The starting design is a helical minibinder of 70 residues that lays its third helix across strands and loops of its target, a DUF2141 domain-containing protein from Novosphingobium. All structures and outcomes described here are computed, and none is measured.

Target sequence: MTLPRRIRAAAAAVLALAGSGLFASSAQAAPNCAGPASDTWINIVVDGVRNGNGLIAVTLYEDDSRKFLVKHGSLYVGRVDAAAPETRMCLFVPRPGVYAIAVYHDEDASGKINRSGVLGIPTEGFGFSNNPPTIASLPAFRSVRISIPRSNLSTRIHLKYP

Starting design: FEELERAIREEFAKVDDEEAEEILEELRRAYRRARRRGASRELRRFLKRKVIEASRALEIRKAITYMQQN

Structure prediction before any mutation:
């Protein structure tokens, strides 16, 4: 991959010091995360999972409000077996930056929404990065933006069932 | 209005999103007719409320569908 100069003058100073500091702490083997492999990943703990049935679908969005929660708007969807009361996974991101993350508990592993709720709203659980309120409506994109400035950070997303 | 509200809710819930969009458009047309013909304030408020509720629900259904797909 050909990147233009990816780092600013401040990053050059950090790289000089990082030659010494990398002995202890910063080098980590890439885990087996969902999505296209990269040098940057985020660990996710989905809590509030009511049962271990089916899959947890975890969806990565880039920093573009026009692509949030629209058809073909995501970078990718990662899926892992659901575990209650918490499901753990990680997502590769293409580069350090700002993203949004959505989760859904697909309890029958169908890949489809369940229209069993009021007005056909699914009764399966869902959640978003930064855990904004979702009771009355979908979250605004600005409320779900999460900064991932370096690899191996962690975030907790609360799964809510309607 | 209770029976009408229940009927709308039940029909909307059981159809796919394309059919739900059609029902929503029918509700919008009904509201516009009620306004144009000077129907009672109660009926106009009821229809407006149903349009808002149906529109919001369809938004949620589509968003959850799309976030599971790429």

On that helix, Ile64 and Met67 meet an aromatic patch formed by target Tyr104, Phe126 and Phe128. Binder Arg61 reaches a target loop, hydrogen bonding to the backbone of Leu119 close to the like charge of Arg115. From the binder's first helix, Arg9, Phe12 and Ala13 gather around the same leucine. Each step is compared with the best design so far, called the reference.

## Step 1: Position 13

Changing alanine 13 to serine leaves the ranking about level. The alanine rests against target Leu119, whereas the serine hydrogen bonds to the backbone of Leu119 and Gly120. The new bonds may only repay the cost of taking a hydroxyl out of water. The reference keeps alanine.

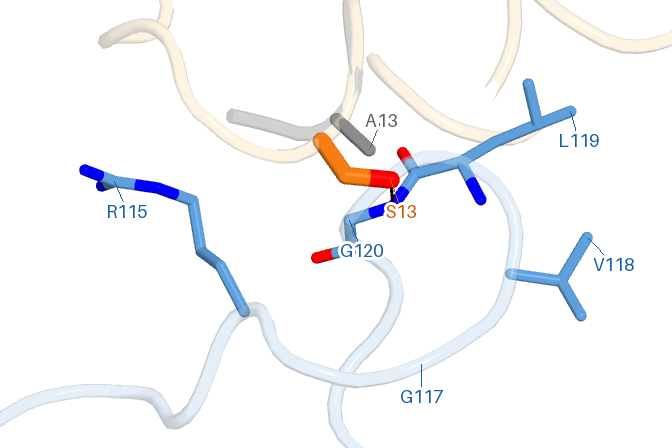
Alanine 13 to serine, with the old side chain in gray, the new in orange, and target residues including Leu119 and Gly120 in blue. In every panel, a dashed line is a polar contact in that particular model; the text counts only contacts that most of the models share.

## Step 2: Position 59

Glutamate 59 to histidine makes little difference to the calculation and is not kept. Either side chain only grazes target Leu138. Nearby, binder Arg56 gains a hydrogen bond to the backbone of target Ala136, while binder Ala63 loses contact with target Leu138.

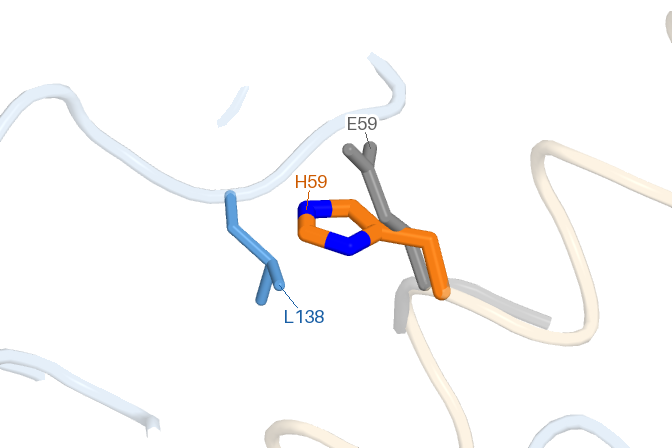
Glutamate 59 to histidine, beside target Leu138.

## Step 3: Position 9

Arginine 9 to glutamate is expected to help, and it enters the reference. Both residues lie against target Leu119, but target Arg115 now gains a hydrogen bond to the backbone of binder Ala13 and a contact with binder Arg61. Reversing the charge plausibly makes the binder a better neighbor for this positively charged loop.

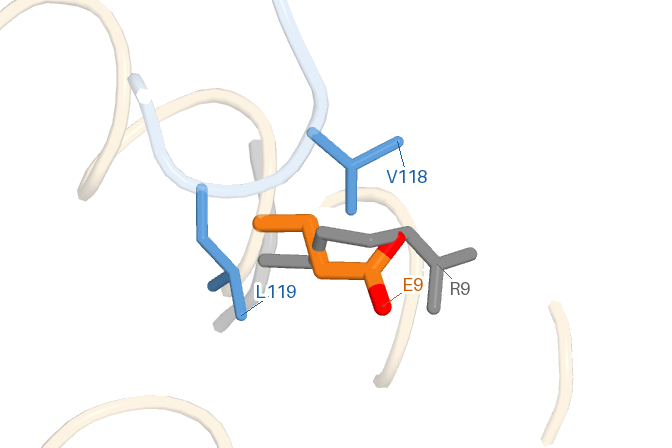
Arginine 9 to glutamate, with target Val118 and Leu119.

## Step 4: Positions 13 and 66

Together, alanine 13 to phenylalanine and tyrosine 66 to leucine rank far lower, and both are dropped. In the reference, Ala13 touches target Arg115 and Leu119, and Tyr66 covers target Leu69, Val70 and Lys71. The edited binder cannot be placed reliably, so crowding at 13 and lost packing at 66 remain conjectures.

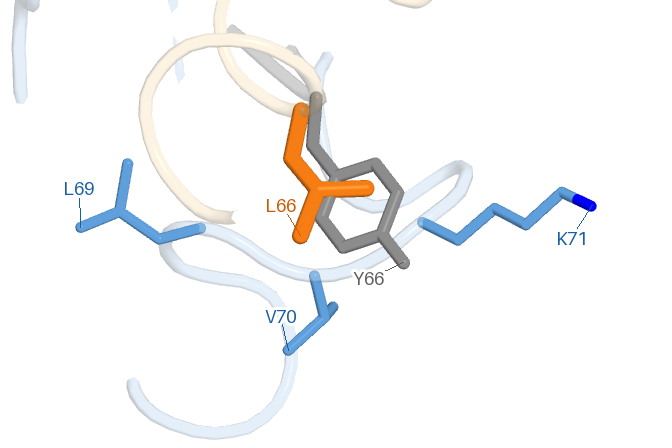
Tyrosine 66 to leucine, with target Leu69, Val70 and Lys71.

## Step 5: Position 13

The calculation disfavors alanine 13 to leucine, so alanine stays. Leucine meets target Ser116 but gives up the contact with target Leu119 and the backbone hydrogen bond to target Arg115. A new salt bridge from binder Asp17 to that arginine does not compensate. Since serine is tolerated, the limit here seems to be size.

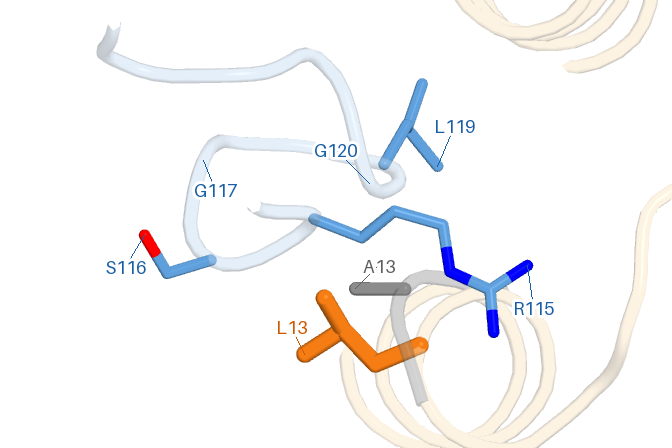
Alanine 13 to leucine, near target Arg115, Ser116 and Leu119.

## Step 6: Position 64

With isoleucine 64 to leucine, the design ranks higher and becomes the reference. Both isomers sit against target Tyr104, Pro122 and Phe126, and binder Asn70 loses a backbone hydrogen bond to target His72, so the contacts do not explain the gain. Leucine's branching may fit the patch better, or its greater helix propensity may matter.

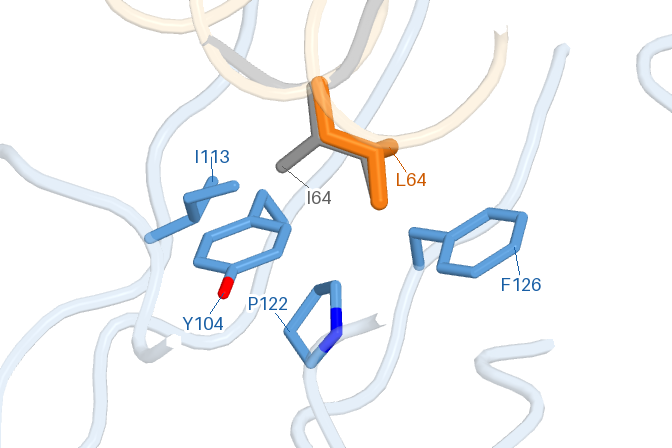
Isoleucine 64 to leucine, among target Tyr104, Pro122 and Phe126.

## Step 7: Positions 14 and 65

Lysine 14 to alanine and threonine 65 to asparagine make the design more likely to bind, by the model, and both carry forward. Position 14 keeps its backbone hydrogen bond to target Arg115 while shedding a positive charge. Where threonine only brushes target Ile113, asparagine lies against it and hydrogen bonds to its backbone. Either edit could account for the gain, which comes despite lost packing between binder Ile60 and target Ile121, and between binder Ala63 and target Leu138.

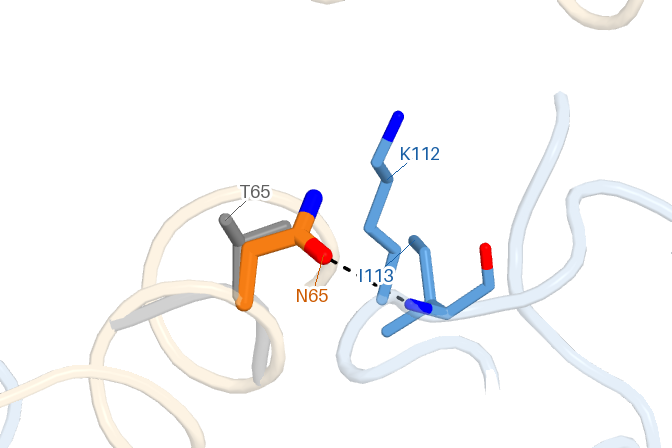
Threonine 65 to asparagine, beside target Lys112 and Ile113.

## Step 8: Positions 61 and 64

The pairing of arginine 61 to lysine with leucine 64 to methionine is strongly disfavored, and the reference stands. No dependable arrangement of the complex emerges. Lysine may fail to reproduce the arginine's hydrogen bond to target Leu119, or flexible methionine may sit poorly on target Pro122 and Phe126, but the effects cannot be separated.

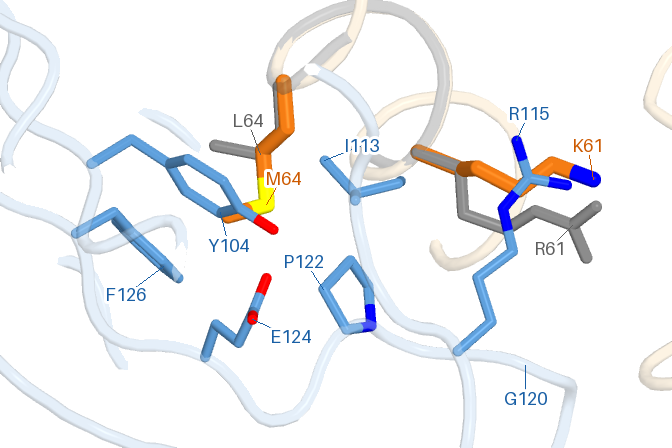
Arginine 61 to lysine and leucine 64 to methionine, with target Ile113, Arg115, Pro122 and Phe126.

## Step 9: Positions 10 and 68

Glutamate 10 to aspartate and glutamine 68 to leucine are favored by the calculation and join the reference. Neither residue at 10 has a lasting target contact, although neighboring Glu9 now reaches target Val118. Leu68 retains the glutamine's contacts with target Arg79, Tyr104 and Gly111 and adds Lys112 and Ile113. This broader nonpolar packing is the likelier cause, though the step does not isolate it.

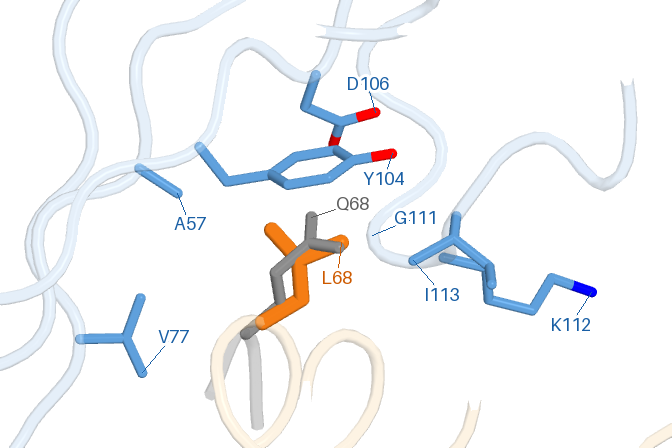
Glutamine 68 to leucine, among target Tyr104, Gly111, Lys112 and Ile113.

## Step 10: Positions 16 and 61

Aspartate 16 to serine with arginine 61 to isoleucine is expected to hurt greatly, and neither is kept. Position 16 stays at the fringe of target Arg115. Isoleucine packs against target Ile113, Arg115, Gly120 and Ile121, but its side chain cannot hydrogen bond to the backbone of target Leu119. That bond may be worth more than added packing and relief from charge repulsion.

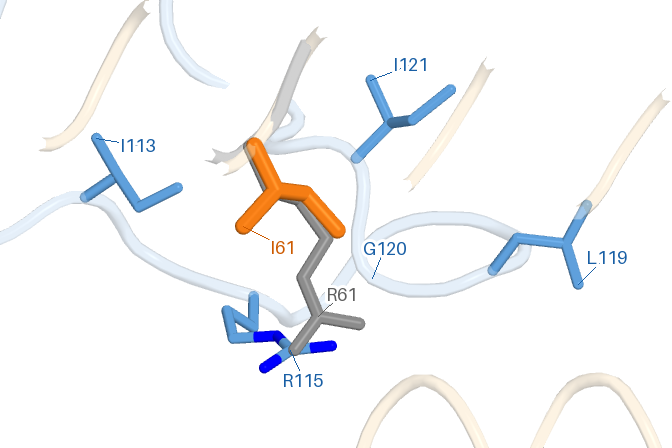
Arginine 61 to isoleucine, with target Ile113, Arg115, Leu119 and Gly120.

## Step 11: Positions 15 and 65

After valine 15 to tryptophan and asparagine 65 to arginine, the design ranks far lower and is set aside. The backbone at 15 still bonds to target Arg115, but Arg65 scarcely reaches target Ile113 and loses the asparagine's hydrogen bond. This loss is a plausible cause, though the tryptophan's bulk may also count.

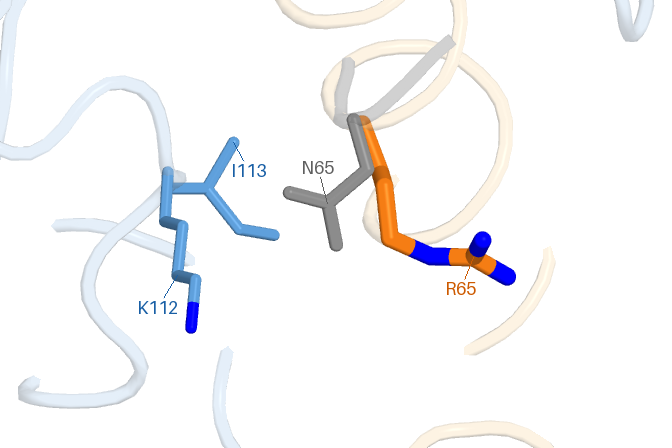
Asparagine 65 to arginine, beside target Lys112 and Ile113.

## Step 12: Position 68

By the model, leucine 68 to alanine leaves the design much less likely to bind, so leucine remains. Alanine keeps the backbone hydrogen bond to target Arg79 and touches target Ile113, but falls short of Tyr104, Gly111 and Lys112. Because this edit stands alone, it suggests that filling this space matters a great deal.

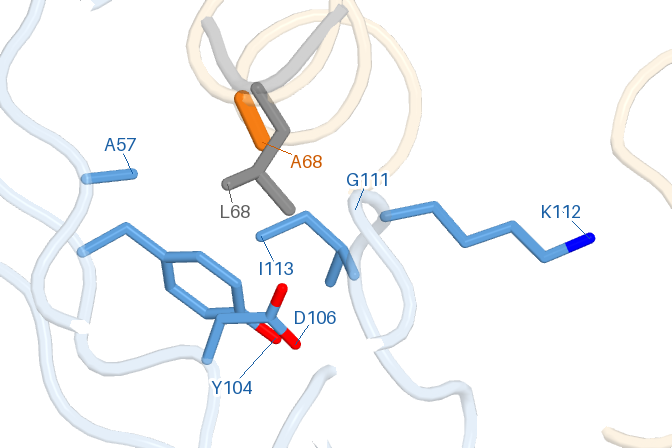
Leucine 68 to alanine, among target Tyr104, Gly111, Lys112 and Ile113.

## Step 13: Position 70

Asparagine 70 to glutamine ranks about the same and is not adopted. The asparagine leans on target His72 and bonds to its backbone. Glutamine holds that histidine through its own backbone while reaching the backbone of target Leu75 and resting on target Tyr76. The binder's last residue appears to have comparable alternatives.

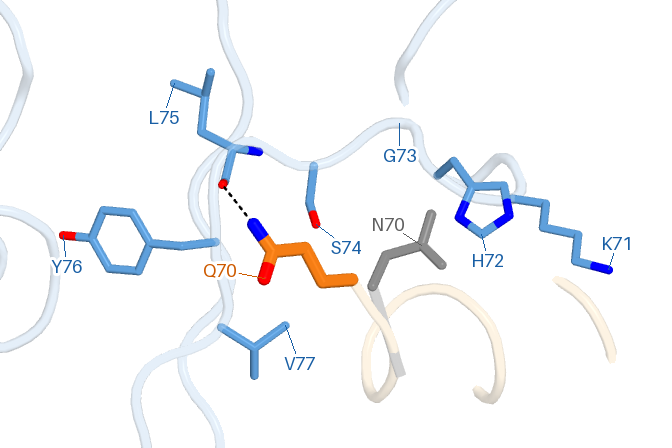
Asparagine 70 to glutamine, near target His72, Leu75 and Tyr76.

## Step 14: Positions 56 and 65

Arginine 56 to alanine and asparagine 65 to serine are jointly disfavored, leaving the reference unchanged. Position 56 gives up only a glancing contact with target Ala136. The shorter serine loses the hydrogen bond and most of the contact with target Ile113, and binder Leu68 parts from target Gly111. The contacts point toward position 65 without excluding 56.

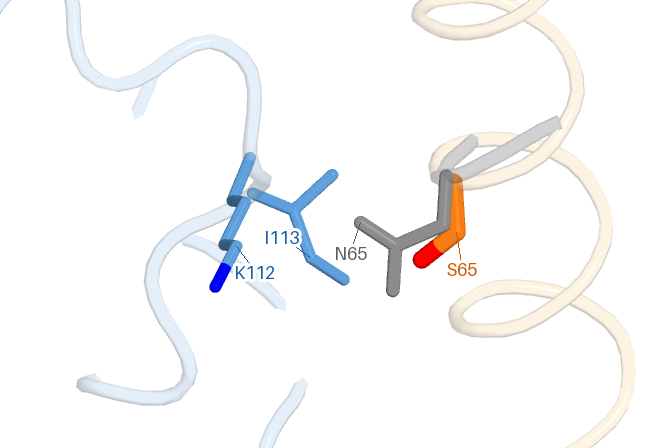
Asparagine 65 to serine, beside target Lys112 and Ile113.

## Step 15: Positions 57 and 68

The calculation strongly disfavors alanine 57 to glycine combined with leucine 68 to tyrosine, and both are discarded. Tyrosine packs more widely and adds hydrogen bonds to target Arg79 and Asp106. Glycine, however, loses the alanine's packing on target Leu119 and Ile121, and binder Asn65 loses its bond to target Ile113. Glycine may loosen the helix, or the large ring may displace it.

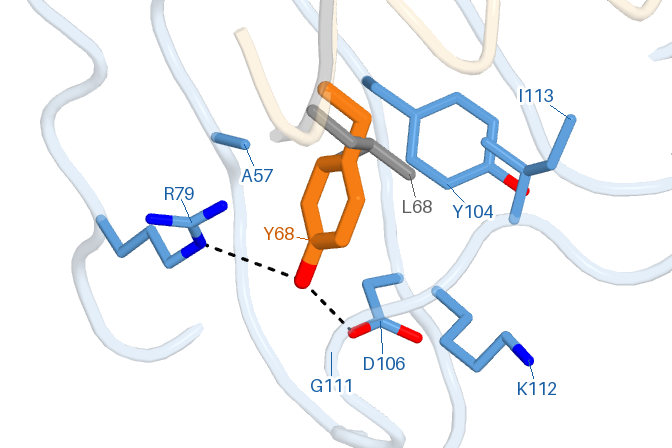
Leucine 68 to tyrosine, with target Arg79, Tyr104, Asp106 and Ile113.

## Step 16: Positions 12 and 65

Phenylalanine 12 to methionine with asparagine 65 to serine is expected to hurt, and the reference holds. Methionine still meets target Leu119, but binder Ala13 loses that contact and binder Ala14 its bond to target Arg115. Serine again forfeits the bond to target Ile113. Its recurrence in lower-ranking designs supports a role for asparagine, although serine is never tested alone.

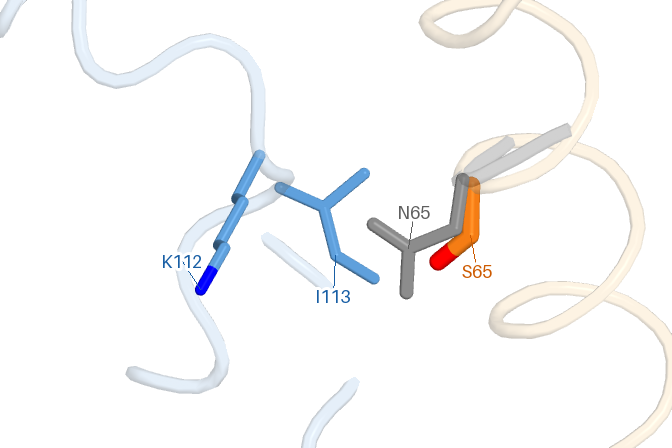
Asparagine 65 to serine, with target Lys112 and Ile113.

## The final design and the target's preferences

The best design is the reference from step 9, which ranks far above the start and has a confidently predicted interface. Its edits give it Glu9, Asp10, Ala14, Leu64, Asn65 and Leu68.

Final design: FEELERAIEDEFAAVDDEEAEEILEELRRAYRRARRRGASRELRRFLKRKVIEASRALEIRKALNYMLQN

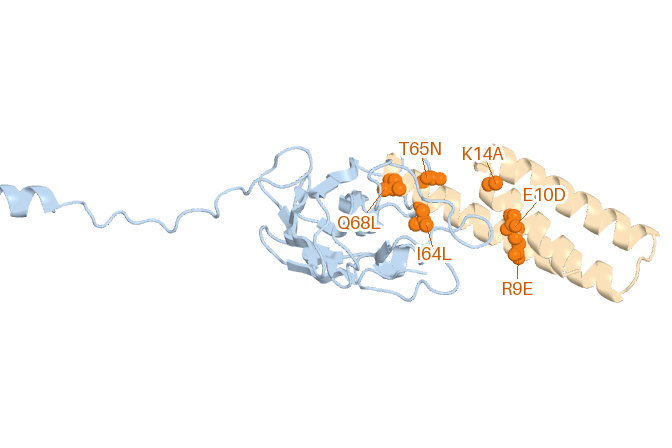
The final complex, with the target in pale blue, the binder in pale orange, and side chains that differ from the start as orange spheres.

The predictions favor a binder helix that presents leucines at 64 and 68 to the surface around target Tyr104. Binder Tyr66 and Met67 extend this face, though their separate contributions are untested. Along the target loop from Ile113 to Gly120, the favored designs hydrogen bond to the backbone through binder Arg61 and Asn65, a preference inferred from paired edits. In the first helix, the calculation prefers glutamate to arginine at 9 and a small residue at 13, beside target Leu119.

The changes to avoid, by the model, are added bulk at 13 and truncation at 68, and probably also glycine at 57 and replacements at 61 or 65 that surrender their hydrogen bonds. Added contacts alone are a poor guide, since designs that gain them while disturbing the hold on this loop can rank far lower.